Designing an antibody Fv against ClpS

Our target was the ATP-dependent Clp protease adapter protein ClpS from Rhodobacterales: MALPLGNTRSMLSNVTLMADRKDNDDNDVGVALDVKPKTKRPPLYKVMILNDDFTPMEFVVMVLERFFGMSHAQSFELMLTVHKKGLAVVGVYSHEIAETKVAQVMDFAQRHQHPLQCTMEKE

We started from this antibody Fv: VH: QVQLQESGPGLVKPSETLSLTCTVSGGSISSGNSYLGWIRQPPGKGLEWIGSISHSRSTYYNPSLKSRVTISVDTSKNQFSLKMNSMTAADTAVYYCAREDKRIRRRGDEYYVSDKQYWGQGTLVTVSS VL: QSALTQPPSVSGAPGQRVAISCTGSSASVLKYHRVHWYQQLPRTAPKLLIYGDSNRPSGVPDRFSGSQSGTSASLVITGLQPEDEADYFCQSVDFSTGARVFGTGTKVTVL

Computed backbone of the complex, before any changes:
């Protein structure tokens, strides 16, 4: 049940959308060349959960199970890491997926009136 | 540059309600990952956490005081407040407001959550007939 | 019945080392949460001295250090100076309730 290493600073909402497909350049009808699209490799983002000492431990476990697909045992261990170390990386994702995870957790915490913070930072 | 100042009565009669206000200057009360709290200290004794309110406006209270404490925020005045019902002589104390700002910091290869705190100077509240 | 116990007082001569213990009364205190330390000079508000077990805020001299292991934490002052005479409080969180808990307090006397 090892967690991703390397915690990073919080980065909010200031991300660049990268949308590209494997393709094709093309160019031209009927020319069969090895045309590799020149695409910028999408950066990856660490998603982190921060300790606030107010959010109940059971809620943190639920968040990890529900939004990050962890087993109960994994979630409990990571929750302890958040409390003991002050934060933990809960996953590494593409920009769009990381944004979605952060938004889901933040909205869920707000609806349940917990101050739990979730953030993302470029790896 | 952020500064906190308590205001309110210095004398409260037994069974009455204490109302204190903390005014924040030099920064917005709504900024970032901030926690606003009240702590008290009976003369010559230790510190007791009364309660806190988070940036999401959820409130958290010391279980021993929860039944008679309310903390609220007035963003338009950049203030937060403590209301404590049914005061007794045991509630005589210096009352402090405090603000706690948490931020991610890096030291070498490790990340940690920094804690920057701001405290008011305190106001003595005496409960006496 | 405080959940965090400190010695009532410690003393040392200028230049000496003093240590202040902070002990949790159960596994729900200190074991799972970090410790903060506060200095309170006479007639002033508490000042955050150490946060997150061992981090010093800007402006706190490096002669102050903190550590935590198990249900016990320690604040160490080396090179003790007259201005260090104050009350010192540890603070943590009760894991089972989420309540903030301050230690019983330690008066440091500089001889």
């Amino acid at each position: 049940m090892a967690l991703p290493l390397g915690n990073t600073r919080s980065m909010l909402s200031n991300v660049t959308l990268m949308a590209d497909r494997k393709d094709n350049d093309d160019n031209d009808v009927g020319v069969a060349l090895d045309v590799k699209p020149k695409t910028k490799r999408p950066p990856l983002y660490k998603v982190m959960i921060l300790n606030d000492d107010f959010t109940p431990m059971e809620f943190v476990v639920m968040v990890l199970e529900r939004f990050f697909g962890m087993s109960h045992a994994q979630s409990f261990e990571l929750m302890l890491t958040v409390h003991k170390k002050g934060l933990a990386v809960v996953g590494v994702y593409s920009h769009e997926i990381a944004e979605t995870k952060v938004a889901q957790v933040m909205d869920f915490a707000q609806r349940h009136q917990h101050p739990l913070q979730c953030t993302m930072e470029k790896e | 540059q952020v500064q906190l100042q308590e205001s309110g009565p210095g004398l409260v009669k037994p069974s009455e309600t204490l109302s204190l206000t903390c005014t924040v200057s030099g920064g917005s009360i709504s900024s970032g990952n901030s926690y606003l709290g009240w702590i008290r200290q009976p003369p010559g004794k230790g510190l007791e956490w009364i309660g806190s309110i988070s940036h999401s406006r959820s409130t958290y209270y010391n279980p021993s005081l929860k039944s008679r404490v309310t903390i609220s925020v007035d963003t338009s005045k950049n203030q937060f407040s403590l209301k404590m019902n049914s005061m007794t002589a045991a509630d005589t104390a210096v009352y402090y407001c405090a603000r706690e700002d948490k931020r991610i910091r890096r030291r070498g290869d490790e990340y940690y959550v920094s804690d920057k705190q701001y405290w008011g100077q305190g106001t003595l509240v005496t409960v006496s007939s | 019945q405080s959940a965090l116990t400190q010695p009532p007082s410690v003393s040392g001569a200028p230049g000496q080392r003093v240590a202040i213990s902070c002990t949790g009364s159960s596994a729900s205190v200190l074991k799972y949460h970090r410790v903060h330390w506060y200095q309170q000079l006479p007639r002033t508000a508490p000042k955050l001295l150490i946060y997150g077990d061992s981090n010093r805020p800007s402006g706190v001299p490096d002669r102050f250090s903190g550590s935590q292991s198990g249900t016990s934490a320690s604040l160490v002052i080396t090179g003790l100076q007259p201005e260090d005479e104050a009350d010192y409080f540890c603070q943590s969180v009760d894991f089972s309730t989420g309540a903030r808990v301050f230690g019983t307090g330690t008066k440091v006397t500089v001889l």

Numbering is sequential along each chain. All structures and binding effects here were computed, not measured.

In the starting model, heavy-chain CDR-H1 and CDR-H2 gathered around target Phe54 and Pro115, while CDR-H3 lay against a hydrophobic patch that included target Leu50 and Leu87. The light chain met target Asp53, in a loop, and the helical residues Met57, Leu80, His83 and Lys84. Each trial was compared with the best design so far, which we call the reference.

1. In our computational screen, heavy-chain S56T with light-chain H33F/R100K was predicted to weaken binding. Light-chain His33 had hydrogen-bonded to target Asp53, and light-chain Arg100 to the backbone of target Asp52 and Asp53. Phenylalanine cannot make the first bond, and lysine might bridge backbone groups less well than arginine. But the variant could not be placed reliably, so its contacts were unknown.

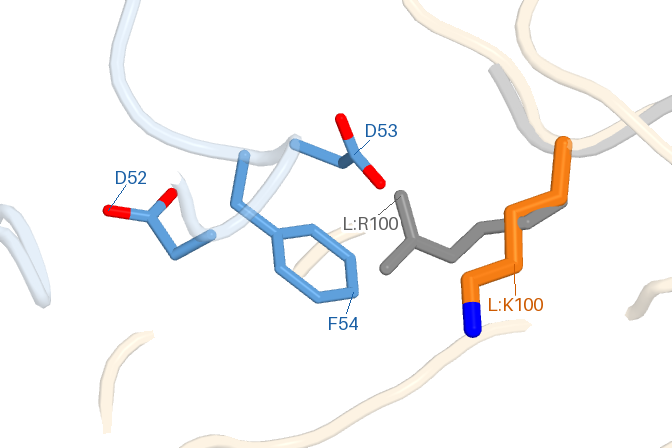
Light-chain R100K near target Asp52, Asp53 and Phe54 in the earlier pose, with the old side chain gray, the new one orange and the target blue. In every panel, a dashed line is a polar contact in that particular model; some don't hold up in repeat predictions, and the text doesn't count them.

2. Edited by heavy-chain Y35K/Y60F, the binder was expected to bind about as strongly, and the reference stood. Lys35 kept target Asp52 and Phe54 but lost Pro115, while Phe60 packed as tyrosine had. The pose shifted, and a new hydrogen bond from heavy-chain Lys102 to the target backbone may have offset one lost by heavy-chain His55.

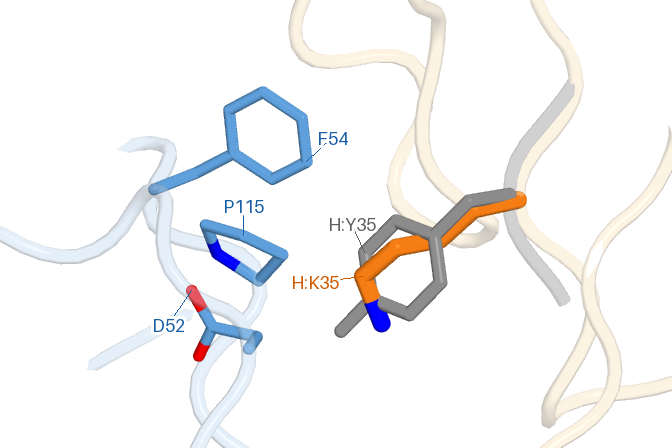
Heavy-chain Y35K in the new pose, with target Asp52, Phe54 and Pro115.

3. Heavy-chain S56G/K102E made predicted binding far weaker. Both original residues had only grazed the target, and no dependable pose emerged to explain the drop. One possibility was repulsion, since the edit at 102 put a negative charge near target Asp52.

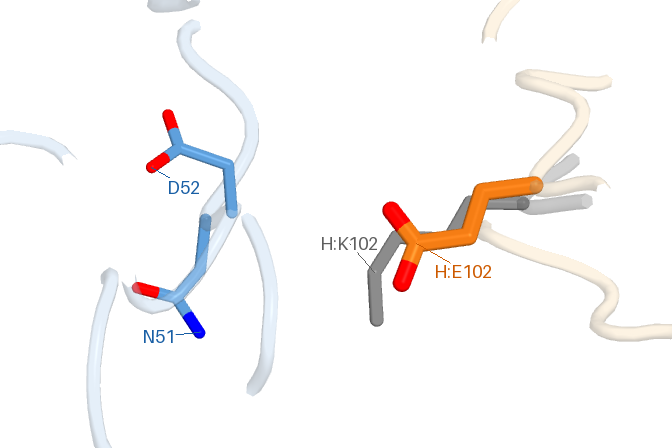
Heavy-chain K102E in the earlier pose, beside target Asn51 and Asp52.

4. Predicted affinity for the variant with heavy-chain S54Q and light-chain R34K went down. The serine had rested against target Pro115 and the arginine against target Lys84. With the new arrangement uncertain, we could not tell which edit was responsible.

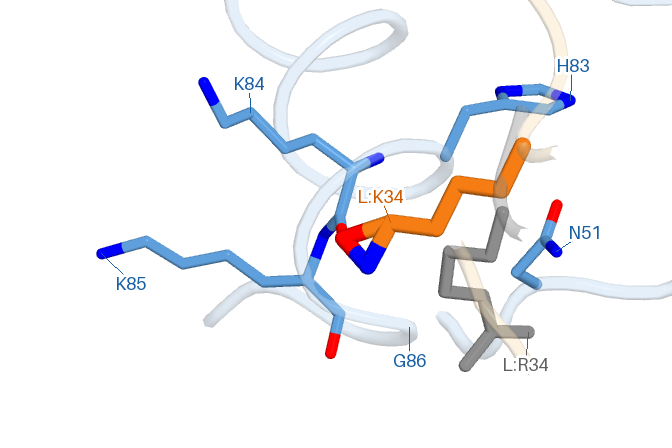
Light-chain R34K with target His83, Lys84 and Lys85.

5. The sequence containing heavy-chain V113I was modelled to bind about as tightly, and was not kept. The larger side chain retained target Gly86 and Leu87 and also reached Leu50. However, the pose moved and heavy-chain Ile104 lost target Leu87, so hydrophobic packing may simply have been redistributed.

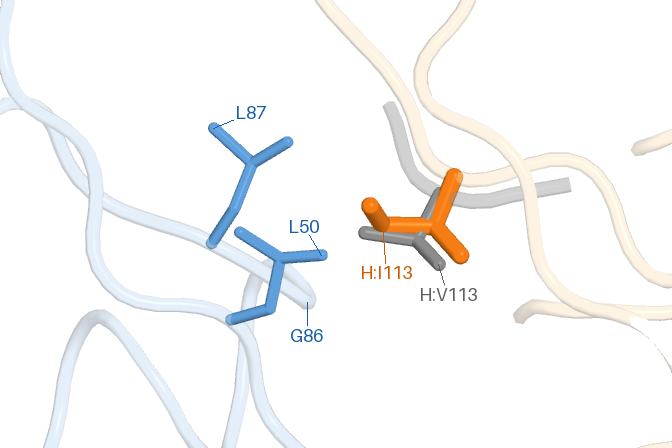
Heavy-chain V113I in the new pose, with target Leu50, Gly86 and Leu87.

6. In our screen, heavy-chain S58V with light-chain F95I was predicted to leave binding about unchanged, so the reference stayed. Val58 still touched target Gln113 but lacked serine's hydrogen bond, and Ile95 kept target Met57. Elsewhere, the light chain gained packing while losing hydrogen bonds to target Asp53 and Lys84, perhaps an even trade.

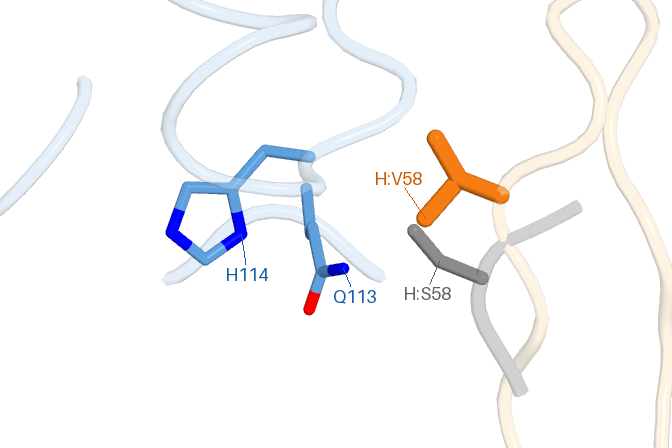
Heavy-chain S58V beside target Gln113 and His114.

7. Given heavy-chain K102N/Y111H and light-chain R100F, the binder was expected to bind far less strongly. The heavy-chain positions had made only glancing contact, whereas light-chain Arg100 had donated hydrogen bonds to the target's acidic loop, which phenylalanine cannot do. That was a plausible cost, though we had no trustworthy structure and could not separate the edits.

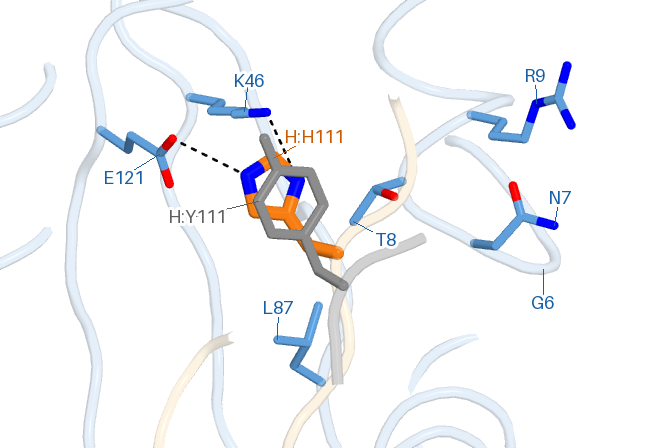
Heavy-chain Y111H with target Arg9, Lys46, Leu87 and Glu121.

8. Heavy-chain S52M with light-chain K31Q made computed binding weaker. The serine had sat against target Phe54, while the lysine had only brushed target Lys84. Methionine may have been too long for the space beside Phe54, but the complex was too uncertain to show this.

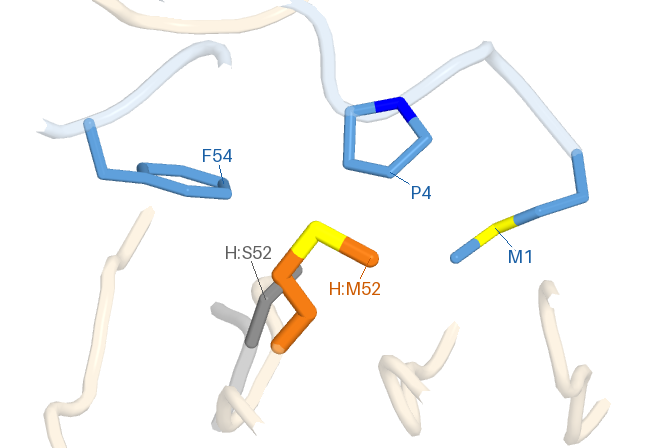
Heavy-chain S52M with target Met1, Pro4 and Phe54.

9. Predicted affinity for the variant with heavy-chain V113Q and light-chain R34G went up, and it became the reference. The new glutamine gave up target Leu87 but hydrogen-bonded to the backbone of target Asn51. Glycine removed a long, positive side chain from beside target Lys84, possibly easing repulsion. The pose shifted, and heavy-chain Tyr111 gained a hydrogen bond to the backbone of target Lys122. Either edit could have driven the gain.

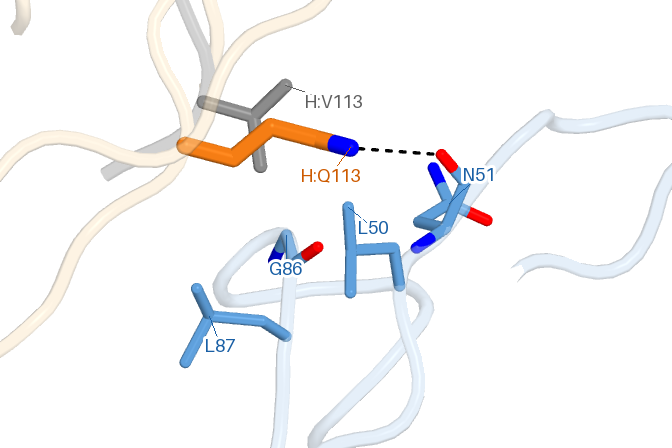
Heavy-chain V113Q among target Leu50, Asn51, Gly86 and Leu87.

10. The sequence containing heavy-chain S52T and light-chain L30G/G34S/F95L was predicted to bind more tightly, and we carried it forward. Thr52 stayed against target Phe54. On the light chain, Ser34 hydrogen-bonded to the backbone of target His83, and Leu95 moved from target Met57 and Met79 to His83. These contacts may have outweighed the losses: light-chain position 30 gave up its backbone bond to target Lys84, and light-chain His33 its contacts with target Asp53 and His83.

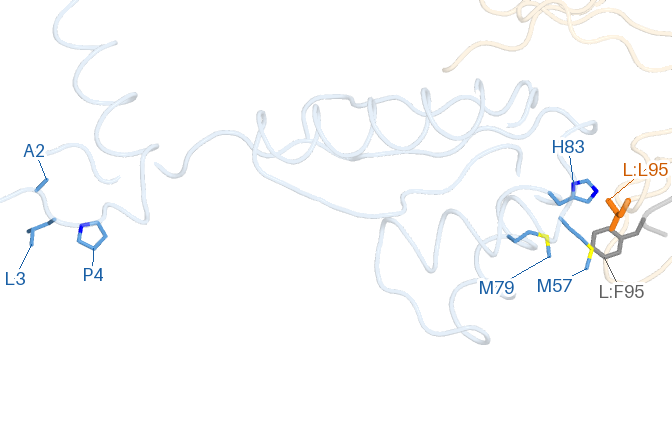
Light-chain F95L with target Met57, Met79 and His83.

11. In our screen, heavy-chain Y60F/Y111F with light-chain G98M/R100I was predicted to leave binding much the same, and was set aside. Phe60 kept its packing, Phe111 traded the bond to target Lys122 for contact with Leu87, and Met98 reached target Phe54 and Pro56. Heavy-chain Gln113 lost its bond to target Asn51. In this reference, light-chain Arg100 only packed against target Phe54, a job isoleucine also did, which may explain why replacing it was tolerated here.

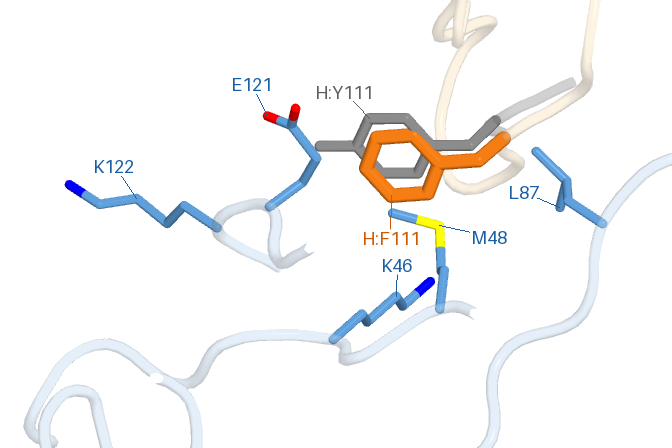
Heavy-chain Y111F with target Lys46, Met48, Leu87, Glu121 and Lys122.

12. Edited by heavy-chain S58I/Y60F, the binder was expected to bind more strongly, and it became the reference. Ile58 exchanged a hydrogen bond for packing against target Gln113 and His114, while Phe60 kept target Phe54 and Pro115. Light-chain His36 also gained a hydrogen bond to target Asp53. Isoleucine's reach to His114, which valine had lacked, offered a possible explanation, although neither edit was tested alone.

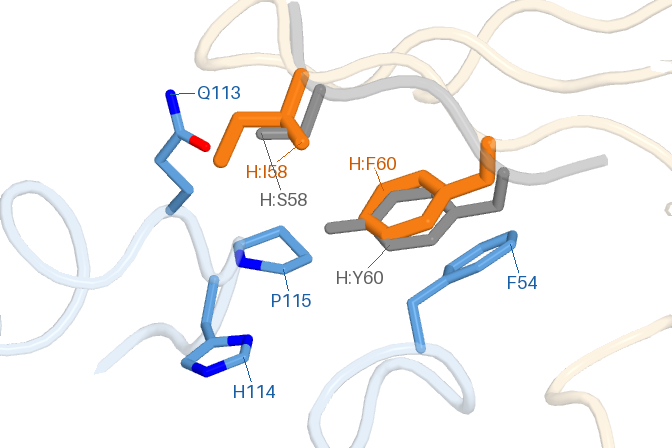
Heavy-chain S58I/Y60F with target Phe54, Gln113, His114 and Pro115.

13. Heavy-chain Y35F/Y111F with light-chain V93T made predicted binding stronger, and all three edits were kept. Phe35 held target Phe54 and Pro115 and regained Asp52. Phe111 again swapped the bond to target Lys122 for packing against Leu87, while Thr93 loosened its contact with target Asp53. Rings without hydroxyls may have suited these partly hydrophobic surfaces, though Y111F had also appeared in a neutral trial.

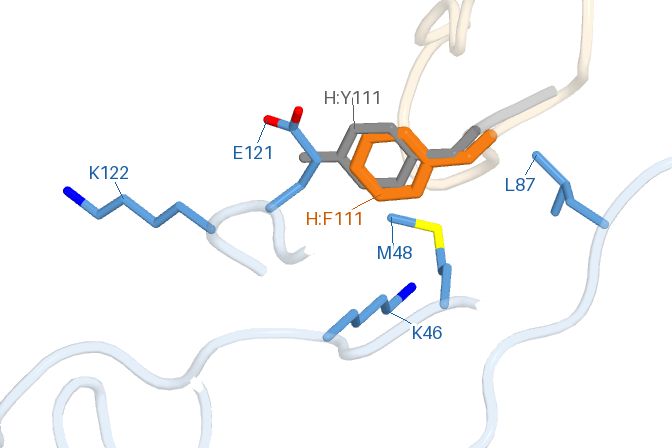
Heavy-chain Y111F beside target Lys46, Met48, Leu87, Glu121 and Lys122.

14. Predicted affinity for the heavy-chain S54H variant went up, making it the reference. Here the credit belonged to a single edit, yet the contacts did not explain it. Histidine lay against target Pro115 as serine had, while heavy-chain His55 lost hydrogen bonds to target Pro115 and Gln117. A flat ring may simply have fitted the proline better.

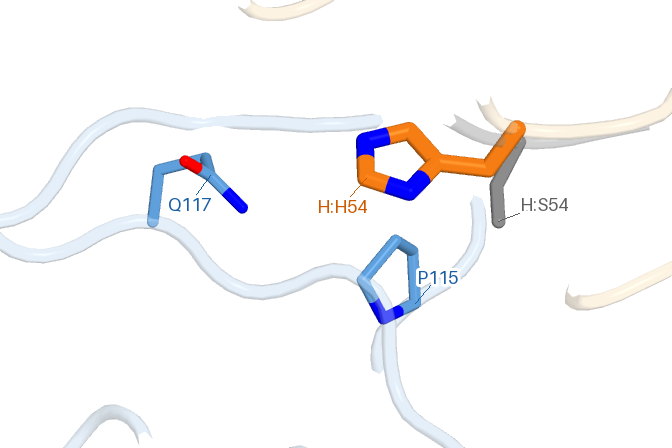
Heavy-chain S54H in the new pose, with target Pro115 and Gln117.

15. The sequence containing heavy-chain H54R and light-chain S34A was modelled to bind more loosely, and was dropped. Arg54 still touched target Pro115. Ala34 kept its packing and its own backbone bond to target His83, but lost the bonds made by serine's hydroxyl. The missing hydroxyl, the missing histidine ring, or both could have been responsible.

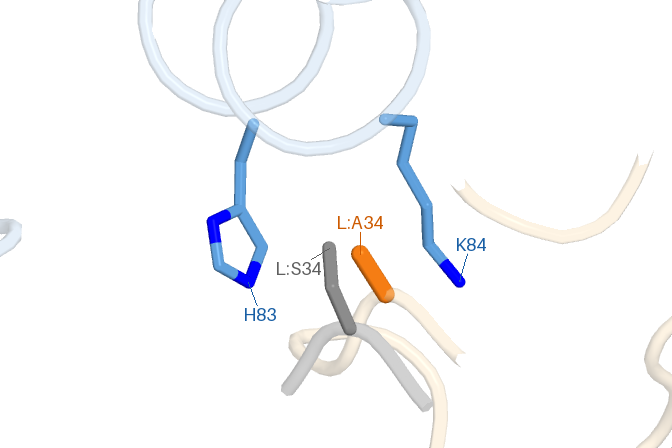
Light-chain S34A beside target His83 and Lys84.

16. In our screen, heavy-chain S56T/R103D/Q113V was predicted to leave binding about unchanged, and the reference remained. Positions 56 and 103 had no lasting target contact before or after. Val113 gave up hydrogen bonds to the backbone of target Asn51 and Gly86 but recovered Leu87, while heavy-chain Lys102 took over bonding to Asn51. This suggested that the glutamine from trial 9 was not essential here.

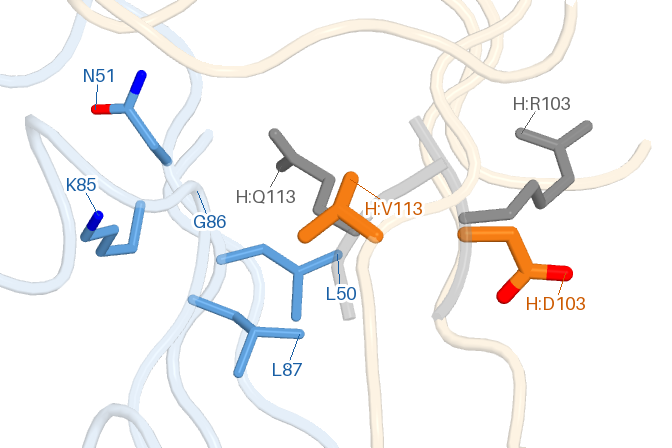
Heavy-chain R103D/Q113V with target Leu50, Asn51, Lys85, Gly86 and Leu87.

The best design overall came from trial 14: VH: QVQLQESGPGLVKPSETLSLTCTVSGGSISSGNSFLGWIRQPPGKGLEWIGTIHHSRITFYNPSLKSRVTISVDTSKNQFSLKMNSMTAADTAVYYCAREDKRIRRRGDEFYQSDKQYWGQGTLVTVSS VL: QSALTQPPSVSGAPGQRVAISCTGSSASVGKYHSVHWYQQLPRTAPKLLIYGDSNRPSGVPDRFSGSQSGTSASLVITGLQPEDEADYFCQSTDLSTGARVFGTGTKVTVL

It carried heavy-chain Y35F/S52T/S54H/S58I/Y60F/Y111F/V113Q and light-chain L30G/R34S/V93T/F95L. Its interface was modelled with confidence, and its predicted binding was far stronger than that of the starting design.

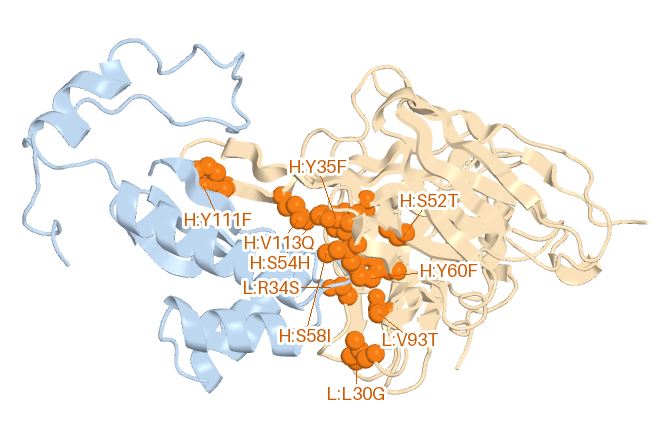
The whole final complex, with the target pale blue, the binder pale orange and the side chains that differ from the start as orange spheres.

So what did this target want? Around target Phe54 and Pro115, the predictions favored close, largely nonpolar packing: phenylalanines at heavy-chain 35 and 60, a compact threonine at 52 and histidine at 54, with isoleucine at 58 against neighboring target Gln113 and His114. Only the histidine's benefit was isolated. The target's strands, including Met48 and Leu50, took hydrophobic heavy-chain Ile104 and Phe111, while heavy-chain 113 accepted either a hydrogen-bonding or a branched nonpolar side chain.

Along the target's helices, the predictions favored a small hydroxyl-bearing residue at light-chain 34 for target His83, with aromatic light-chain Tyr32 covering target Met57, Phe76 and Leu80. Complementary charges completed the modelled interface: light-chain Arg100 paired with target Asp53, and light-chain Asp53 with target Lys84.

The warnings all came from combined edits, so they were tentative. On the heavy chain, the predictions discouraged methionine at 52, glutamine or arginine at 54, and glutamate or asparagine in place of Lys102 near target Asp52. On the light chain, they discouraged removing the hydroxyl of Ser34, or replacing Arg100 while it was bonded to the target's acidic loop.